# Minibinder replacements against an XRE family transcriptional regulator

The binder covers a surface of this XRE family transcriptional regulator that runs from an exposed strand, across the face of a long helix, to a cluster of short helices. Hydrophobic patches lie along it, bordered by polar and charged side chains.

Target sequence: MNETYVKNHTNTFEIKGENIEITTPARFDSKTNKIIDDMELDNQAVKMAQEKYRKKYNYVGPKDIKALRQKWNLTQKQLANIIGWSPSTIALYEVGEIPTKSNNRLLKVLIKDPQAMKDFITESEEQEEL

Starting binder, 64 residues: DREEFEGFLEALRRLAERTNDRRVYRLVEEVAAAPGDALFAYRGVLRAQFYIRRRRREERRRRQ

The binder's first helix lies against target Ser88, Ala91 and Leu92. Its third helix spans target Val95, Val46 and Asp42, and the following loop runs beside the strand bearing target Phe13. All structures and binding outcomes here are computed, and none is measured. Each mutant is made from, and compared with, the template, meaning the best design up to that point.

## Arg54Phe

With Arg54Phe, predicted binding improves. The arginine in this binder loop rests against target Phe13, and phenylalanine keeps that contact while also reaching target Asn11. An aromatic ring plausibly covers this exposed strand better than a flexible, charged chain. The replacement joins the template.

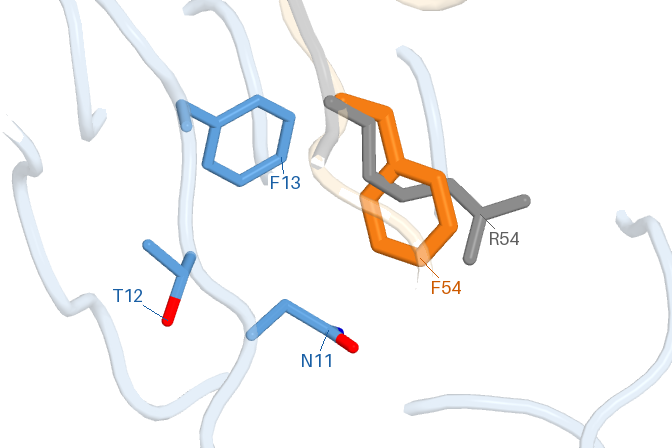
Arg54Phe beside target Asn11, Thr12 and Phe13, with the old side chain in gray, the new one in orange and target residues in blue. In every panel, a dashed line is a polar contact in that particular model; only those that persist from model to model count as bonds in the text.

## Leu15Glu

The predicted effect of Leu15Glu is strongly unfavorable for binding. Leu15, in the binder's first helix, makes a hydrophobic contact with target Leu92, whereas the mutant cannot be placed reliably on the target. The likely cost is putting a carboxylate against a nonpolar side chain that cannot compensate for its lost water.

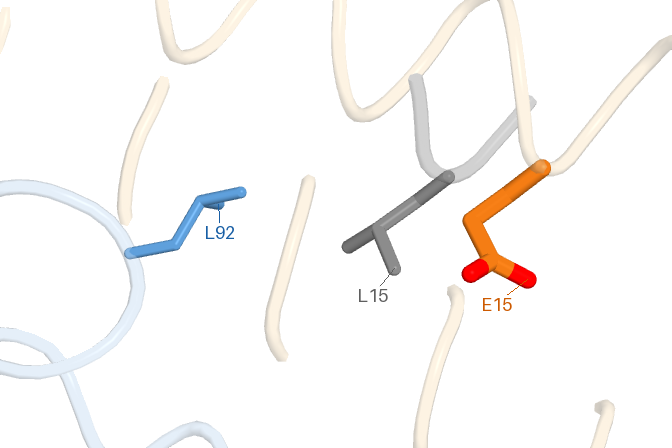
Leu15Glu near target Leu92.

## Gln49Met/Arg53Tyr

In the Gln49Met/Arg53Tyr mutant, the modelled interaction with the target is weakened. Both replacements sit in the binder's third helix. Met49 trades hydrogen bonds to target Gln50 and Glu97 for contact with target Val95, Gly96 and Glu97. Tyr53 retains only target Phe13, giving up the arginine's other contacts, including a salt bridge to target Glu97 and a backbone hydrogen bond to target Glu14. The lost polar bonds may outweigh the new packing, though either replacement could be responsible.

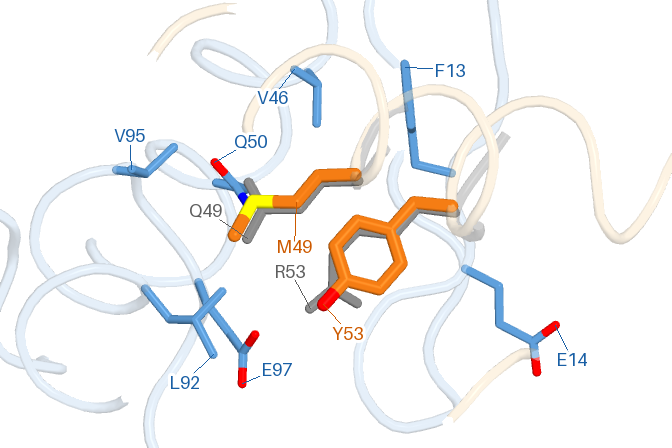
Gln49Met/Arg53Tyr with target Phe13, Glu14, Gln50, Val95 and Glu97.

## Glu4Ala/Leu46His

Introduce Glu4Ala/Leu46His and the result is a steep decline in predicted binding. No dependable complex emerges. In the template, binder Glu4 only grazes target Arg69 and Gln76, while Leu46 nestles among target Asn43, Val46, Lys47 and Val95. A polar ring in that central, largely hydrophobic site is the likelier cause, but the pair does not isolate it.

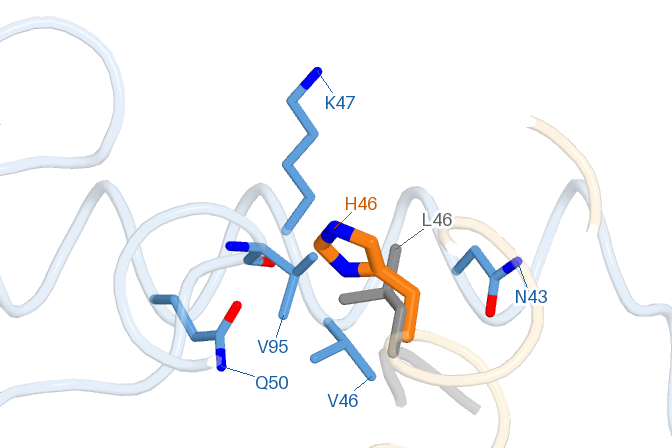
Leu46His among target Asn43, Val46, Lys47 and Val95.

## Phe50Trp

With Phe50Trp, predicted binding weakens sharply. Phe50, in the binder's third helix, touches target Phe13, Asp42 and Val46, linking the strand to the long helix. The mutant has no trustworthy bound arrangement, which suggests that the larger indole does not fit this space.

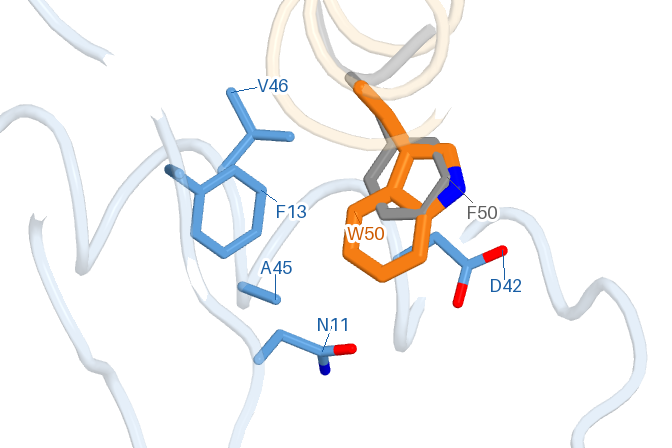
Phe50Trp beside target Phe13, Asp42 and Val46.

## Arg53Leu/Glu58Arg

For Arg53Leu/Glu58Arg, the computed effect on binding is favorable. Leu53 keeps contact with target Phe13, Val46 and Gln50, along with the backbone hydrogen bond to target Glu14, although the salt bridge to target Glu97 is gone. Binder loop position 58 has no lasting target contact before or after. Leucine may suit the nonpolar patch better, but an indirect contribution from Arg58 remains possible. Both replacements enter the template.

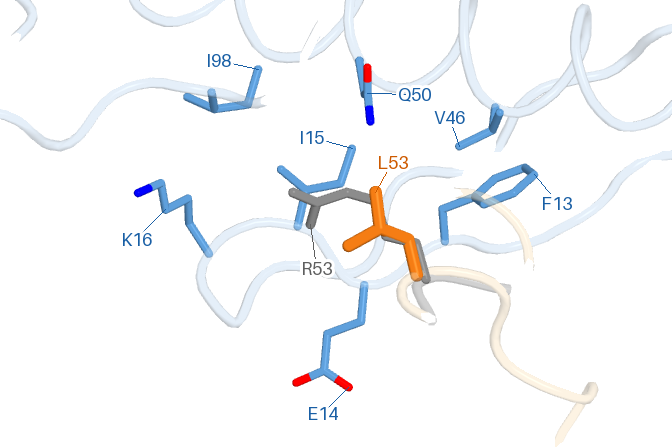
Arg53Leu with target Phe13, Glu14, Val46 and Gln50.

## Leu46Phe

In the Leu46Phe mutant, the predicted interaction is greatly weakened. The ring meets the same target residues as leucine does: Asn43, Val46, Lys47 and Val95. However, neighboring binder Phe50 loses its contact with target Val46. The extra bulk may disturb the seating of the helix, so hydrophobicity alone seems insufficient here.

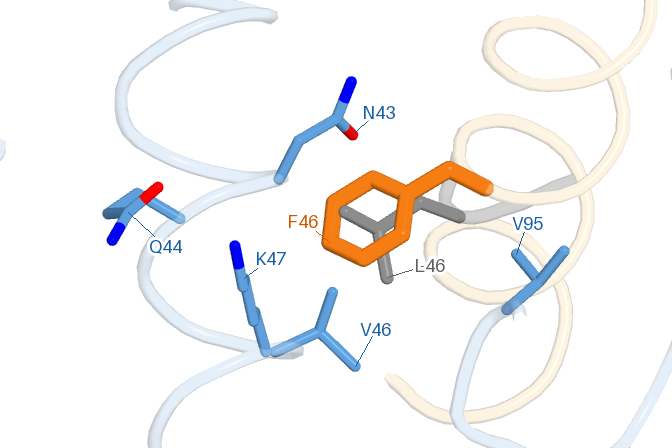
Leu46Phe among target Asn43, Val46, Lys47 and Val95.

## Gln49Leu/Phe50His

Introducing Gln49Leu/Phe50His brings a large decline in computed binding, and the binder's placement becomes uncertain. Leucine cannot reproduce the hydrogen bond from binder Gln49 to target Gln50. Histidine offers a smaller, more polar ring where phenylalanine meets target Phe13 and Val46. Either change could account for the loss.

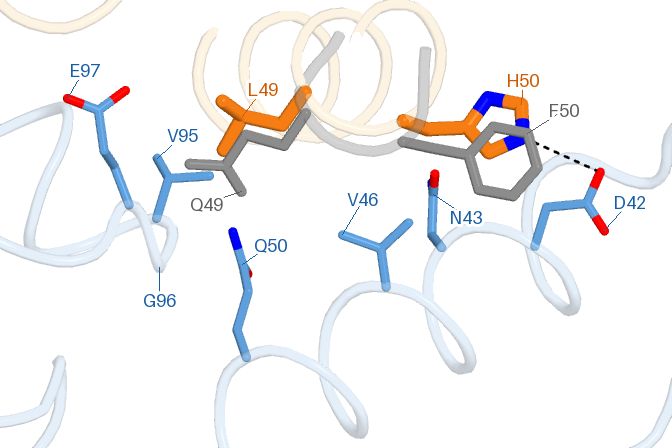
Gln49Leu/Phe50His near target Asp42, Val46, Gln50 and Val95.

## Glu10Ser/Leu53Met

With Glu10Ser/Leu53Met, modelled binding weakens. Shortening binder Glu10 leaves only a glancing contact with target Ser88, which binder Ala11 now touches. Met53 keeps all of leucine's partners and adds target Ile15. Reduced coverage by the first helix or methionine's greater flexibility might be the cost, but the contacts do not settle which.

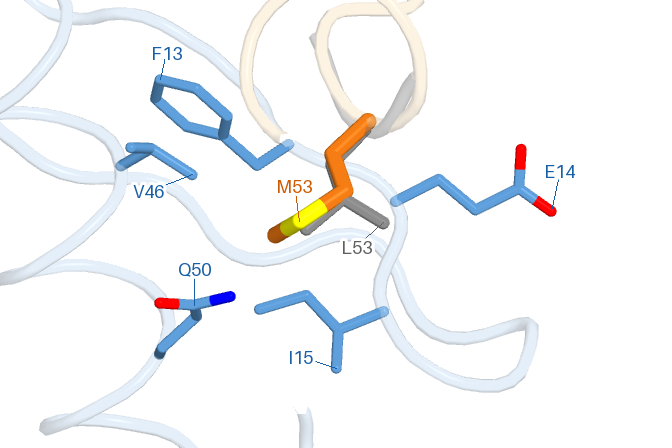
Leu53Met with target Phe13, Glu14, Ile15, Val46 and Gln50.

## Arg47Ser/Gln49Met

The expected effect of Arg47Ser/Gln49Met on binding is very unfavorable, with no reliable docking. Binder Arg47 lies against target Met39, near the acidic Asp37 and Asp42, and serine has neither its reach nor its charge. Met49 again removes the hydrogen bond to target Gln50. Every mutant lacking Gln49 so far fares worse, but each carries a second replacement.

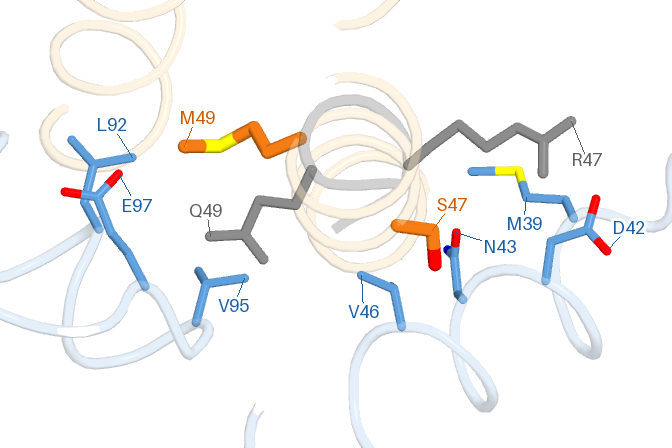
Arg47Ser/Gln49Met laid onto the template's pose, near target Met39, Asp42, Val95 and Glu97.

## Leu53Ser/Phe54Arg

In the Leu53Ser/Phe54Arg mutant, the predicted interaction is essentially preserved. Ser53 loses target Val46 and Gln50 but keeps target Phe13 and the backbone bond to target Glu14. Arg54 touches target Phe13 without reaching Asn11. The contacts do not explain why these losses cost so little, especially given the earlier gain from Phe54. The template stays as it is.

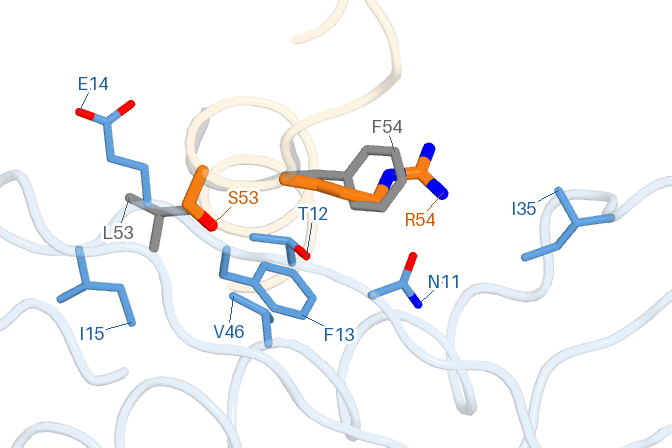
Leu53Ser/Phe54Arg beside target Asn11, Phe13, Glu14 and Val46.

## Phe50Arg

Introduce Phe50Arg and predicted binding falls steeply. Arginine leaves target Phe13 and Val46, lying instead against target Met39, Asp42 and Asn43 and hydrogen bonding to the last. Binder Leu46 also loses target Val46, Lys47 and Val95. The new polar bond apparently cannot repay this disruption of the hydrophobic center.

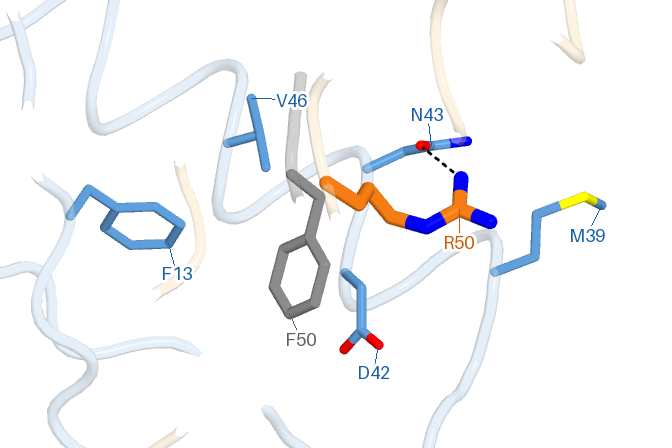
Phe50Arg with target Phe13, Met39, Asp42, Asn43 and Val46.

## Glu3Thr/Phe54Gly

With Glu3Thr/Phe54Gly, computed binding holds about steady. Near the binder's N-terminus, Thr3 gives up glutamate's hydrogen bond to target Thr75. In the loop, Gly54 merely brushes target Thr12 and Phe13. Both ends of the interface appear tolerant in this template, and the Phe54 ring seems dispensable here. Neither replacement is carried forward.

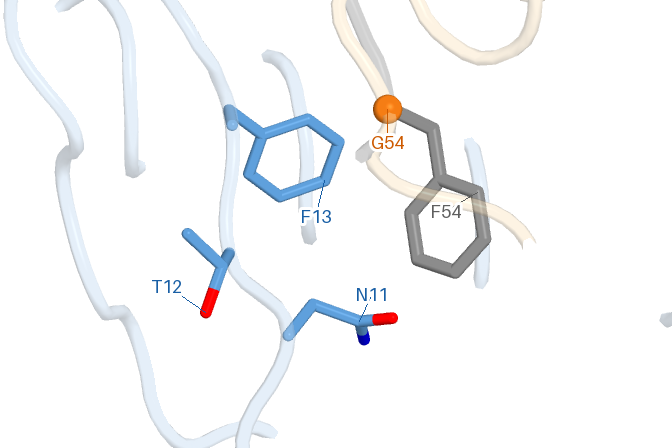
Phe54Gly beside target Asn11, Thr12 and Phe13.

## Gly7Asn/Tyr51Phe

For Gly7Asn/Tyr51Phe, the predicted effect on binding is favorable. Gly7, in the binder's first helix, scarcely reaches target Gln76 and Ala91. Asparagine bridges the gap, hydrogen bonding to target Gln76 and resting against target Pro87. Binder position 51 makes no persistent target contact with either ring. The new Asn7 contacts are the visible explanation, though Phe51 could help within the binder. Both become part of the template.

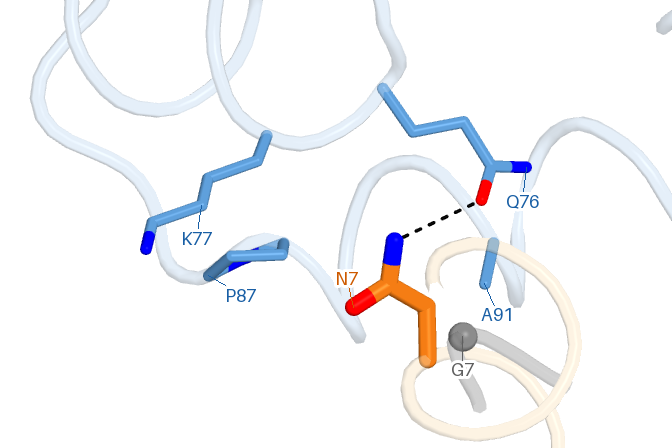
Gly7Asn with target Gln76, Lys77, Pro87 and Ala91.

## Asn7Asp/Arg14Glu

In the Asn7Asp/Arg14Glu mutant, the modelled interaction is much weaker. Asp7 forms a salt bridge with target Lys77 in place of the contacts with target Gln76 and Pro87, while binder Glu3 loses its hold on target Thr75 and the Lys77 backbone. Reversing the charge at binder position 14 removes hydrogen bonds to target Ser86, Ser88 and Thr89. Together, these losses probably loosen the first helix despite the new ion pair.

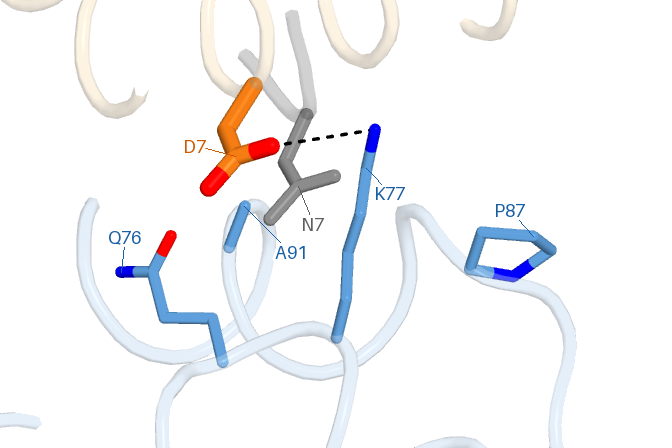
Asn7Asp with target Gln76, Lys77, Pro87 and Ala91.

## Leu53Val

Introducing Leu53Val gives a decline in predicted binding. Valine retains target Phe13 and the backbone bond to target Glu14 but falls short of target Val46 and Gln50. Serine loses the same contacts without a net penalty in its paired mutant, so reach may be only part of the explanation. Valine's beta branching may also sit poorly at this helix end.

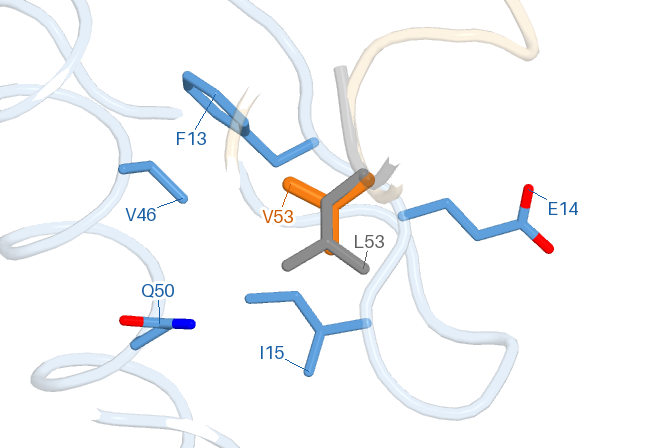
Leu53Val with target Phe13, Glu14, Val46 and Gln50.

## Glu3Asp/Asn7Arg

With Glu3Asp/Asn7Arg, expected binding weakens greatly. Arg7 still hydrogen bonds to target Gln76 and touches target Pro87, but the shorter Asp3 loses glutamate's contacts with target Thr75, Gln76 and Lys77. The salt bridge from binder Glu4 to target Arg69 also disappears. Since Thr3 is tolerated in an earlier template, the bulky arginine may be shifting the helix, though the two effects cannot be separated.

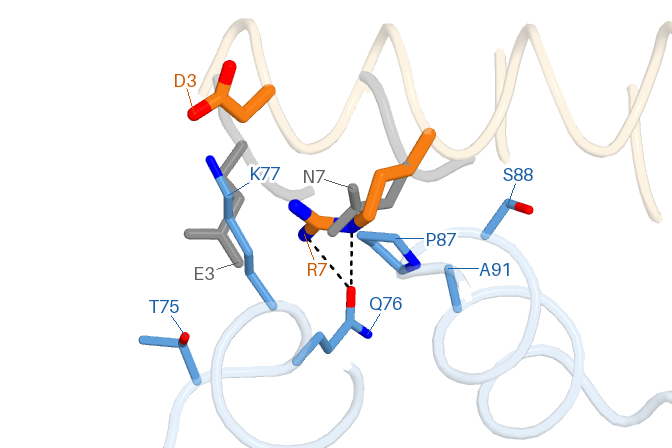
Glu3Asp/Asn7Arg with target Thr75, Gln76, Lys77 and Pro87.

## Phe50Met

The computed effect of Phe50Met is unfavorable for binding. Methionine keeps target Asp42 and Val46 but loses target Phe13, and backbone hydrogen bonds between the binder's third helix and target Asn43 disappear. This milder loss, compared with tryptophan or arginine, suggests that a flexible hydrophobic chain partly substitutes for the phenyl ring.

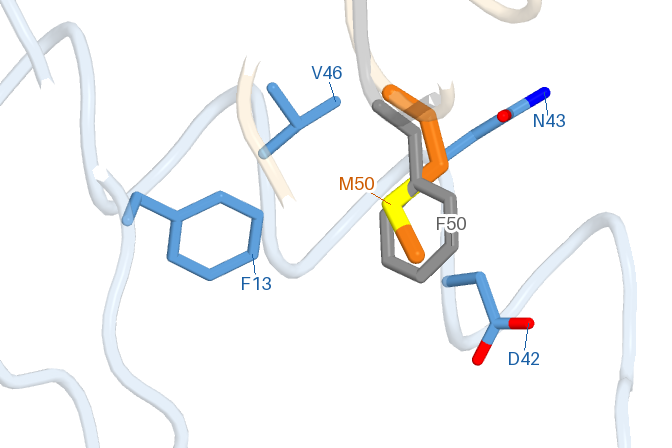
Phe50Met beside target Phe13, Asp42, Asn43 and Val46.

## The resulting design and what the target asks of a binder

The best design is the template carrying Gly7Asn/Tyr51Phe/Arg53Leu/Arg54Phe/Glu58Arg. It is predicted to bind far better than the starting design, and its interface is modelled with confidence.

Final sequence: DREEFENFLEALRRLAERTNDRRVYRLVEEVAAAPGDALFAYRGVLRAQFFILFRRRRERRRRQ

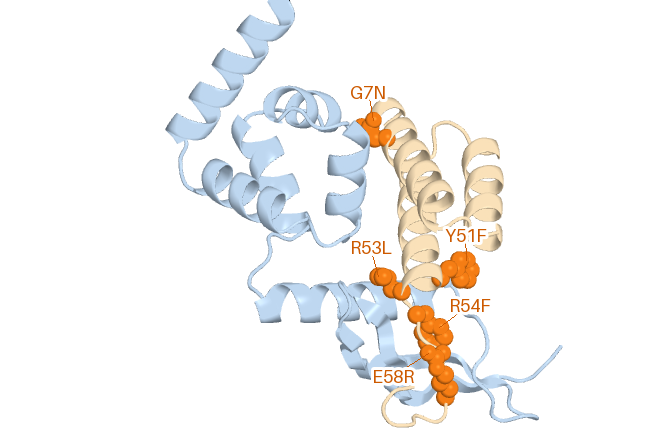
The whole final complex, with the target in pale blue, the binder in pale orange and side chains that differ from the start as orange spheres.

The predictions favor a closely fitted hydrophobic center. On the binder, that means Leu15 against target Leu92, Leu46 between target Val46 and Val95, and Phe50 spanning target Phe13 and Val46. These positions have the clearest support from single replacements. Binder Phe8, Tyr42 and Val45 also cover target Val95, but remain untested.

Around this center, the favored design has a compact, neutral amide at binder position 7 for target Gln76, and Arg14 for the hydroxyl-rich patch at target Ser86, Ser88 and Thr89. It also keeps binder Arg47 near target Asp37 and Asp42, and binder Gln49 for target Gln50. The evidence for all of these comes from paired replacements and is less certain.

Along the target strand, the predictions favor binder Leu53 and Phe54, with the backbone hydrogen bond to target Glu14 intact, although this edge accepts some alternatives. They argue against charge at binder positions 15 and 50, larger rings at 46 and 50, and valine at 53. A new hydrogen bond or salt bridge is not expected to help when it comes at the expense of the surrounding fit.